The target was a bacterial antitoxin, a member of a protein class best known for neutralizing partner toxins. The chain, possibly one domain of a longer protein, was:

Target: MGTMEDRIIVNPKIMLGKPVIKGTRITVEVILEKLAAGFTKEEILLDYPRLTEKDVHAVLEYASKLVRKLEPPKYAQTPFAKISR

The binder was an antibody Fv, a heavy-chain variable domain paired with a light-chain variable domain. It began as:

Starting design: VH: EVQLQESGPGLVKPGGSLSLSCAASGFTFSSYRMSWVRQTPERGLEWVAYIISKGLTRYAPSTVKGRFTVSRDNAKNTLYLQMNSLTSEDTAVYYCAAIYSDNPGGFLYWGQGTLVTVSS VL: DIQMTQSPASLSASVGDRVTITCRASENIDNYLAWYQQKPGKSPKLLVYNADSLQEGVPSRFSGSGSGTDFSLTISSLQPEDFATYYCQHDYTAHITFGSGTKLEIK

The two are predicted to dock like this:
Amino acid sequence: MGTMEDRIIVNPKIMLGKPVIKGTRITVEVILEKLAAGFTKEEILLDYPRLTEKDVHAVLEYASKLVRKLEPPKYAQTPFAKISR
Amino acid sequence: EVQLQESGPGLVKPGGSLSLSCAASGFTFSSYRMSWVRQTPERGLEWVAYIISKGLTRYAPSTVKGRFTVSRDNAKNTLYLQMNSLTSEDTAVYYCAAIYSDNPGGFLYWGQGTLVTVSS
Amino acid sequence: DIQMTQSPASLSASVGDRVTITCRASENIDNYLAWYQQKPGKSPKLLVYNADSLQEGVPSRFSGSGSGTDFSLTISSLQPEDFATYYCQHDYTAHITFGSGTKLEIK
Repeated sequence: MGTMEDRIIVNPKIMLGKPVIKGTRITVEVILEKLAAGFTKEEILLDYPRLTEKDVHAVLEYASKLVRKLEPPKYAQTPFAKISR
Repeated sequence: EVQLQESGPGLVKPGGSLSLSCAASGFTFSSYRMSWVRQTPERGLEWVAYIISKGLTRYAPSTVKGRFTVSRDNAKNTLYLQMNSLTSEDTAVYYCAAIYSDNPGGFLYWGQGTLVTVSS
Repeated sequence: DIQMTQSPASLSASVGDRVTITCRASENIDNYLAWYQQKPGKSPKLLVYNADSLQEGVPSRFSGSGSGTDFSLTISSLQPEDFATYYCQHDYTAHITFGSGTKLEIK
């Protein structure tokens, strides 16, 4: 069953365990770095002919989930608990 | 039924120009990355260029000299190749070919090929 | 550029034989390797993608294997319609290249 989670793999024998797109040695990190440098999704797909739009979305989803795990509990607990007004 | 049909064969003198087109039917053209691939007996299959649905392009280094331009018109389901400053080394059968953008793994659909001959 | 070296350049075989054709990449291309069949006067036909995934509608006697730099296409029991030229192709980088081809002839 092809979910976005199934597109990103961590295997210690591939790229020293860095997250990669399944079936490749293309890391989540390198795609995020290109996006941060201002490359569009379309420019990435042009330079990596084996990638799909779903792969780029999976990279972003993976990064979002990782950041959520690191997010401080303070923000998650209290944005409306500090009653303003 | 999927079909890709290149324009008819062309004969041109060295230094001349030729435009090829490839009409597509039977599939959602905008869901495919399109490519030109050429073939000779002595050099075999040679990728020329490709273009993604949004119009960004890449060219083989041999065509990087600015002589070839690929374009597409998604409303007309047509792929184009403009060839300028042609030499005898450009003589080949030219194919248009398609890669499904959502599962790229190779050139899934091919046209029948059109012969381009560059000779004096 | 990544060079694709096919071998053998030609091969004679009989109906029923098991045939293996090889393709070697000059650099690691992971599994970004496709195989095509081309009969005289016809356009290429995709047989295998991702090195070992059989394209829909291709007979199961065809199989691909390999990863990295060494790849092969095997026909387990050769049929009369399998006499053709076979090409490998990588798309690991934006500069796509094909192998030089292996012509499979009837013995």

Residues are numbered sequentially along each chain. All structures and outcomes here came from a structure prediction model; no assay measured binding.

The model could not settle on how the starting design sat against the target, so no starting contact can be described with confidence. Its binding loops did offer varied chemistry. Light-chain CDR1 carried Asn28, Asp30, Asn31 and Tyr32, a mostly polar stretch with one large aromatic ring. Heavy-chain CDR1 and CDR2 brought Arg33, Tyr50, Ile52, Leu56, Thr57 and Arg58, a mix of positive charge, aromatic surface and greasy side chains. Each mutant below was built on the best design so far.

### Mutant 1: light-chain N28A

The first mutation, N28A, replaced a polar amide in light-chain CDR1 with a small methyl group. Computed binding stayed about level, and the starting design remained the best design so far. Neither Asn28 nor Ala28 could be placed reliably against the target, so the contacts don't explain the result. Alanine gave up the amide's capacity for hydrogen bonding, but nothing showed that the target had been using it.

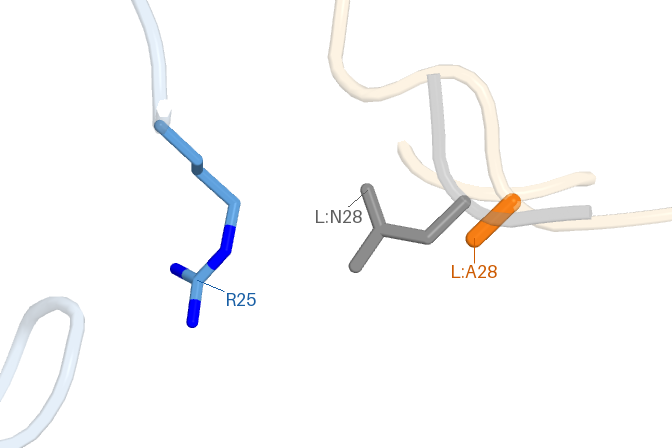
Light-chain N28A, with the old side chain in gray, the new one in orange and target Arg25 in blue. Dashes in these pictures mark polar contacts in a single prediction; the description keeps to bonds found in a majority of the models.

### Mutant 2: light-chain Y32A

Y32A swapped a large aromatic ring at the end of light-chain CDR1 for a methyl group. The mutant was more likely to bind, by the model, and became the best design so far. Tyr32 had no dependable placement beforehand; afterwards Ala32 lay against target Arg50. A plausible reason is size: the smaller side chain may have let the light chain come closer to this part of the target. With no reliable earlier pose to compare, that remains a guess.

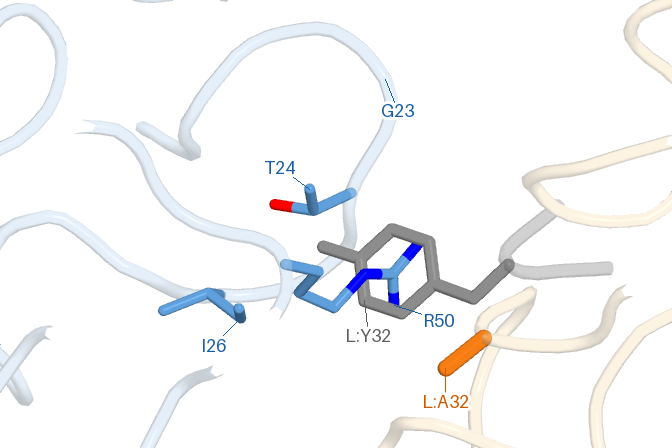
Light-chain Y32A, shown with target Gly23, Thr24, Ile26 and Arg50.

### Mutant 3: heavy-chain D102Y

In heavy-chain CDR3, D102Y exchanged a short, negatively charged side chain for a bulky, neutral aromatic one. The mutant was predicted to bind worse, so the design with Ala32 was kept. Asp102 had only a marginal contact with target Thr52, and Tyr102 had no more than that. The larger ring therefore brought no visible gain in contact. Loss of the negative charge may have contributed, though the contacts alone don't account for the drop.

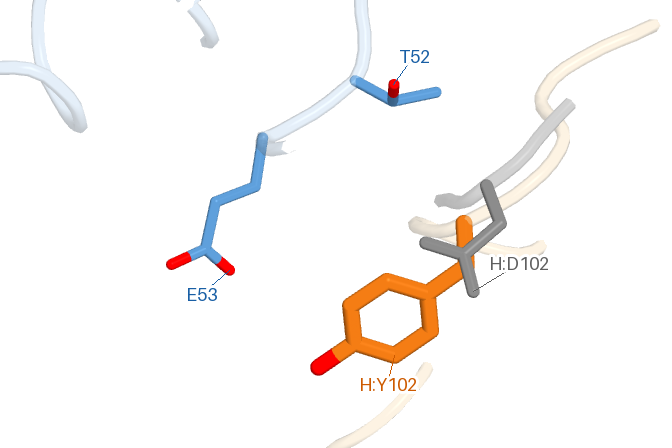
Heavy-chain D102Y, shown with target Thr52 and Glu53.

### Mutant 4: light-chain N28D

N28D returned to light-chain position 28, this time turning the neutral amide into an acid of nearly the same size. Predicted affinity increased, and Asp28 was carried forward in the new best design so far. Asn28 had held no lasting contact with the target, whereas Asp28 formed a salt bridge with target Arg25. Nearby, light-chain Asp30 also gained a salt bridge, with target Arg50. The likely reason is charge: an acid suits a surface bearing two arginines better than a neutral amide does.

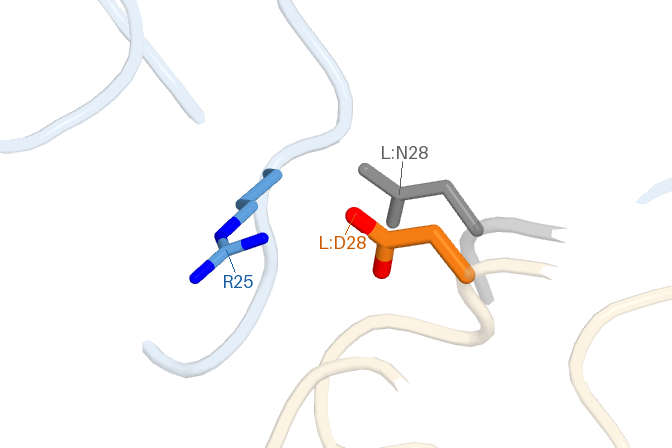
Light-chain N28D, shown with target Arg25.

### Mutant 5: light-chain D30Y

D30Y removed the other acid in light-chain CDR1 and put an aromatic ring in its place. Computed binding barely moved, and the best design so far kept Asp30. That aspartate had been busy: it made salt bridges with target Arg25 and Arg50, hydrogen-bonded to the backbone of Arg25 and packed against that residue. Tyr30 lost the charged contacts but packed on target Thr24 and Arg25. Meanwhile, light-chain Asp91 picked up a salt bridge with Arg50, which may have offset part of the loss.

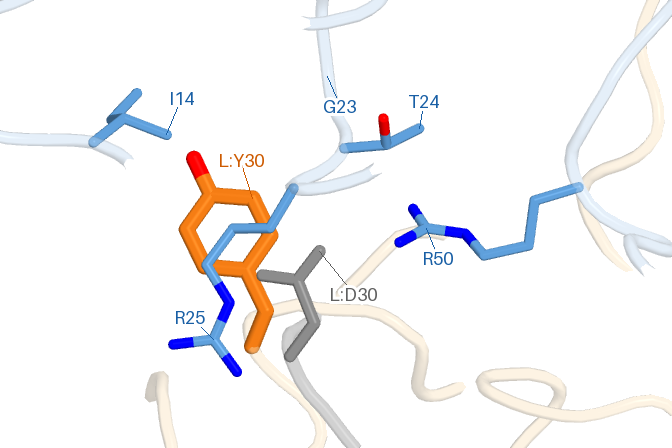
Light-chain D30Y, shown with target Ile14, Gly23, Thr24, Arg25 and Arg50.

### Mutant 6: heavy-chain Y50W

At the start of heavy-chain CDR2, Y50W traded one aromatic side chain for a larger one. By the model, the mutant was neither more nor less likely to bind, and Tyr50 stayed. Tyr50 had packed on target Leu46 and Pro49, while Trp50 only grazed them. Heavy-chain Arg33 shifted too, giving up hydrogen bonds to the backbone of Pro49 and Leu51 for others to the backbone of Leu45 and Leu46, and it now packed on Leu46. Heavy-chain Leu56 lost its packing on Leu46. These gains and losses may have roughly cancelled.

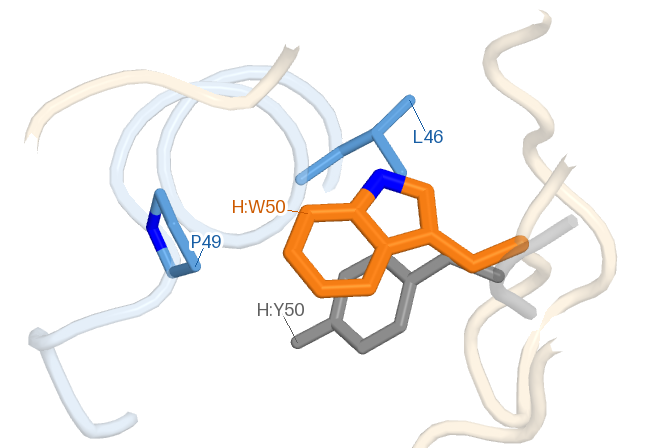
Heavy-chain Y50W, shown with target Leu46 and Pro49.

### Mutant 7: heavy-chain R58Y

R58Y, late in heavy-chain CDR2, replaced a long, positively charged side chain with a neutral aromatic one. Computed binding went down sharply, and the mutation was dropped. Arg58 had packed on target Leu46 and formed a salt bridge with target Asp47. Tyr58 preserved the packing but not the salt bridge. Since tyrosine carries no positive charge to pair with the aspartate, loss of that pairing is the most likely reason.

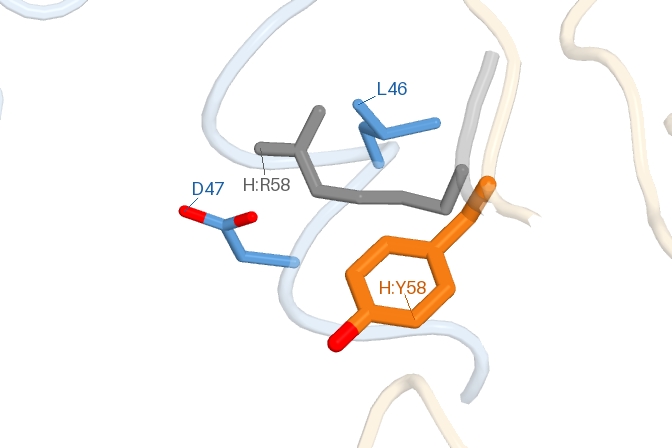
Heavy-chain R58Y, shown with target Leu46 and Asp47.

### Mutant 8: heavy-chain R33I

R33I put a greasy, uncharged side chain in heavy-chain CDR1 where an arginine had been. The mutant was predicted to bind far worse, and Arg33 was retained. Arg33 had hydrogen-bonded to the backbone of target Pro49 and Leu51; Ile33 made only slight contact with Pro49. The side chain of isoleucine cannot form hydrogen bonds, which probably explains much of the loss. Other contacts changed as well: light-chain Asp30 lost its salt bridge with target Arg25, and light-chain Asn50 its hydrogen bond to target Arg50.

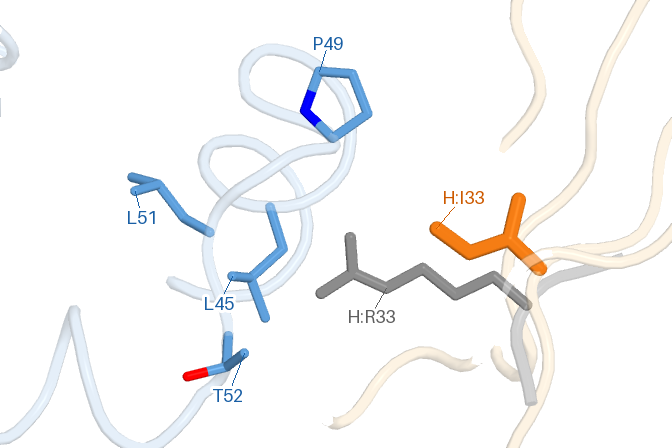
Heavy-chain R33I, shown with target Leu45, Pro49, Leu51 and Thr52.

### Mutant 9: heavy-chain L56F

L56F changed one greasy side chain in heavy-chain CDR2 for a larger, aromatic one. Predicted affinity was essentially unchanged, so Leu56 stayed in the best design so far. Leu56 had packed on target Glu42, Glu43 and Leu46. Phe56 kept Glu42 and Leu46 but lost Glu43, and heavy-chain Tyr50 no longer packed on Pro49. Both side chains are hydrophobic, which may be why the swap was tolerated.

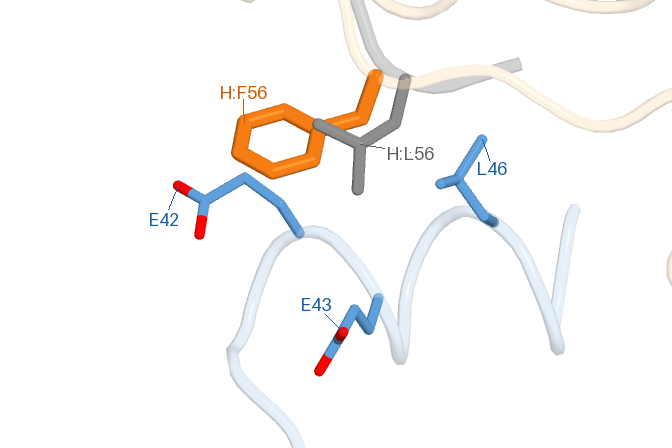
Heavy-chain L56F, shown with target Glu42, Glu43 and Leu46.

### Mutant 10: heavy-chain T57V

T57V, again in heavy-chain CDR2, replaced a hydroxyl-bearing side chain with a similarly sized hydrophobic one. Computed binding went up, and Val57 joined the best design so far. The residue's own contact hardly changed: threonine and valine alike only skimmed target Leu46. Next door in the pose, heavy-chain Tyr50 gained a hydrogen bond to the backbone of Leu46 and lost its packing on Pro49. That exchange does not clearly explain the improvement.

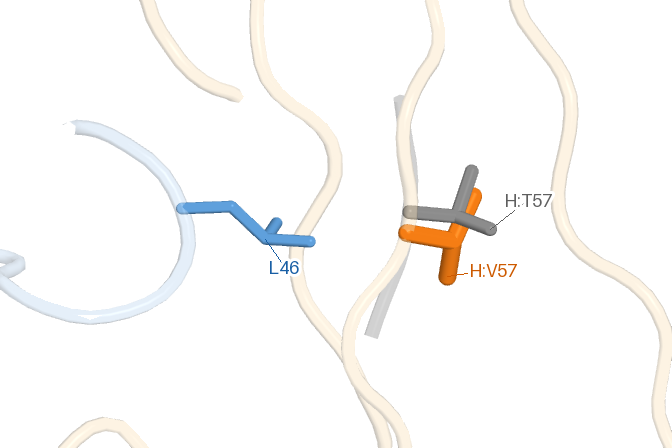
Heavy-chain T57V, shown with target Leu46.

### Mutant 11: heavy-chain D102E

D102E lengthened the acid in heavy-chain CDR3 while keeping its negative charge. The model saw no real difference in binding, and Asp102 remained. Asp102 had touched target Thr52 lightly; Glu102 did the same and also reached target Lys54, without a firm contact. Heavy-chain Tyr50 regained packing on Pro49. Retaining the charge may be why this change was tolerated.

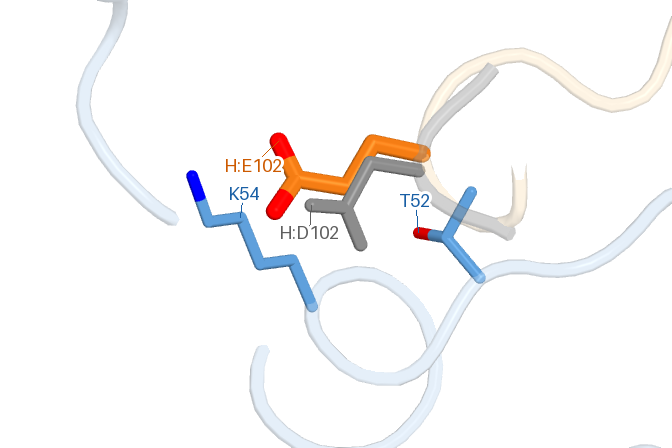
Heavy-chain D102E, shown with target Thr52 and Lys54.

### Mutant 12: light-chain Y92H

Y92H placed a smaller, more polar ring in light-chain CDR3. Predicted affinity held steady, and the best design so far was left as it was. Neither Tyr92 nor His92 kept a lasting contact with the target, so a small effect is unsurprising.

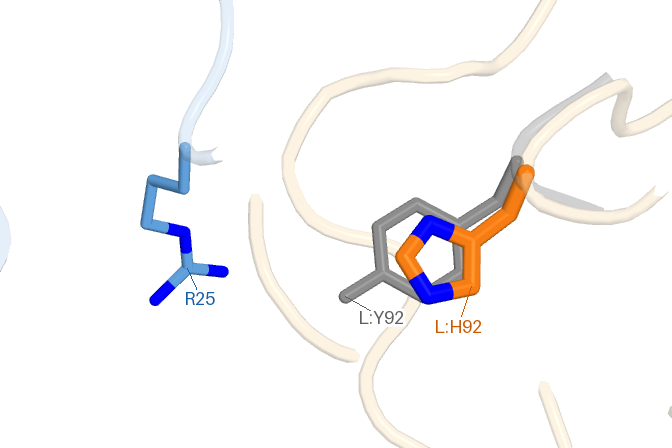
Light-chain Y92H, shown with target Arg25.

### Mutant 13: light-chain D91N

D91N neutralized an acid in light-chain CDR3 with almost no change in size. The mutant was predicted to bind about as well as its parent, and Asp91 stayed. Both side chains made only light contact with target Pro49 and Arg50. In this pose, the acid had no salt bridge to lose.

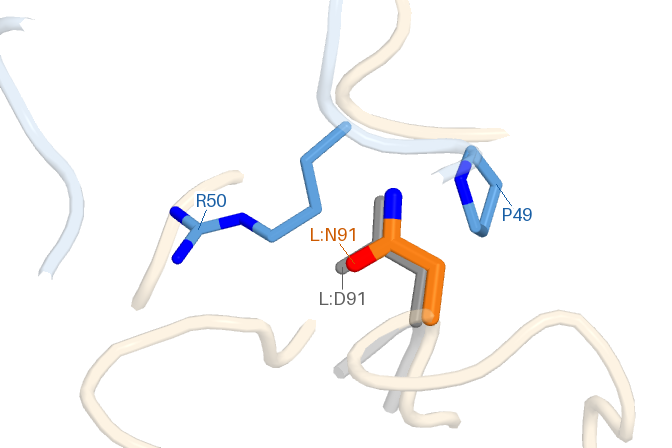
Light-chain D91N, shown with target Pro49 and Arg50.

### Mutant 14: heavy-chain R33Y

R33Y tested an aromatic, still polar side chain at the heavy-chain CDR1 arginine. By the model it was much less likely to bind, and Arg33 was kept once more. The hydrogen bonds from Arg33 to the backbone of target Pro49 and Leu51 disappeared, leaving Tyr33 in faint contact with Leu45 and Leu51. Tyrosine can hydrogen-bond, but here it did not replace those bonds, which likely contributed to the fall.

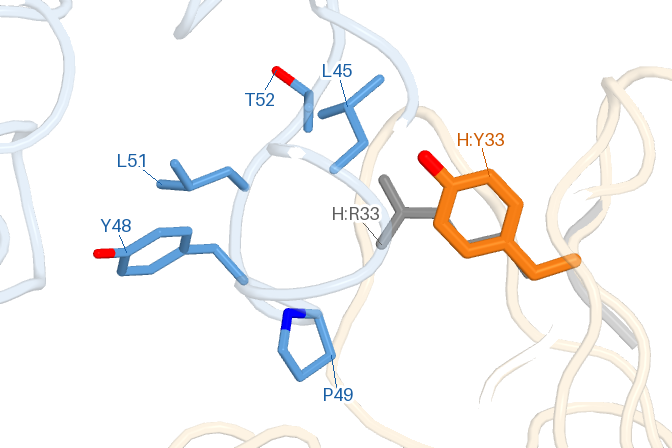
Heavy-chain R33Y, shown with target Leu45, Tyr48, Pro49, Leu51 and Thr52.

### Mutant 15: heavy-chain I52T

I52T made a hydrophobic position in heavy-chain CDR2 smaller and more polar. Predicted affinity decreased, and Ile52 was retained. Ile52 had packed on target Glu42 and Leu46, while Thr52 reached only Leu46. Heavy-chain Tyr50 also traded its hydrogen bond to the backbone of Leu46 for packing on Pro49. Reduced hydrophobic contact is a reasonable explanation.

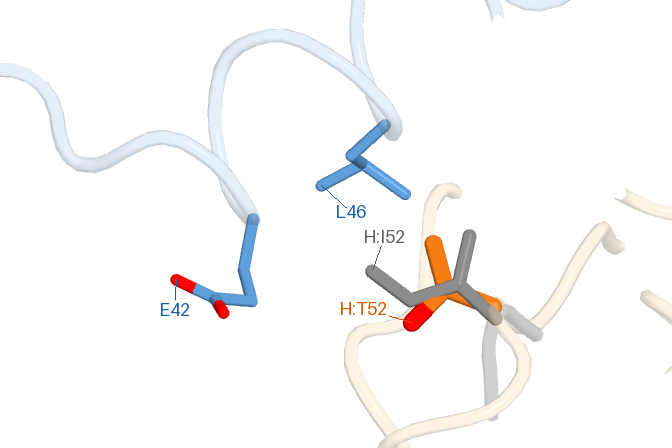
Heavy-chain I52T, shown with target Glu42 and Leu46.

### The final design

The overall best design was the one carrying light-chain Y32A and N28D with heavy-chain T57V. It was predicted to bind far better than the starting design, and the model placed it with confidence.

Final design: VH: EVQLQESGPGLVKPGGSLSLSCAASGFTFSSYRMSWVRQTPERGLEWVAYIISKGLVRYAPSTVKGRFTVSRDNAKNTLYLQMNSLTSEDTAVYYCAAIYSDNPGGFLYWGQGTLVTVSS VL: DIQMTQSPASLSASVGDRVTITCRASEDIDNALAWYQQKPGKSPKLLVYNADSLQEGVPSRFSGSGSGTDFSLTISSLQPEDFATYYCQHDYTAHITFGSGTKLEIK

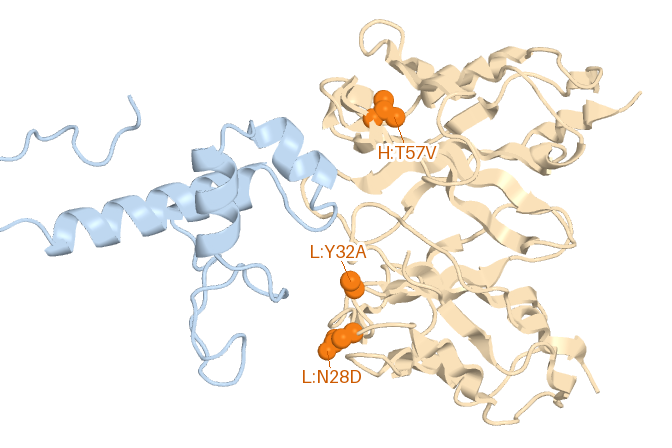
The whole final complex, with the target in pale blue, the binder in pale orange and the side chains that differ from the start as orange spheres.

### What this target wants from a binder

The predictions favor a heavy chain that grips target residues Glu42 to Leu51 with both charge and greasy contact. Position 33 needs arginine, which hydrogen-bonds to the backbone of Pro49 and Leu51; isoleucine and tyrosine both fared far worse. Position 58 also favors arginine, to pair with Asp47. Ile52 should stay hydrophobic, and position 56 accepts leucine or phenylalanine over Glu42 and Leu46. Position 50 tolerates tyrosine or tryptophan. Valine is favored at 57, for reasons the contacts leave open.

On the light chain, the predictions favor acids facing target Arg25 and Arg50. Aspartate at 28 did better than asparagine, while alanine there brought no gain when tried in the starting design. Asp30 contacts both arginines, yet tyrosine was tolerated, so that acid is useful rather than essential. A small residue at 32 is preferred to tyrosine.

The changes to avoid are those that remove the arginines at heavy-chain 33 and 58, make position 52 more polar, or put a bulky neutral ring at heavy-chain 102, where either acid was accepted. Light-chain 91 and 92 offered little leverage in the single changes tried.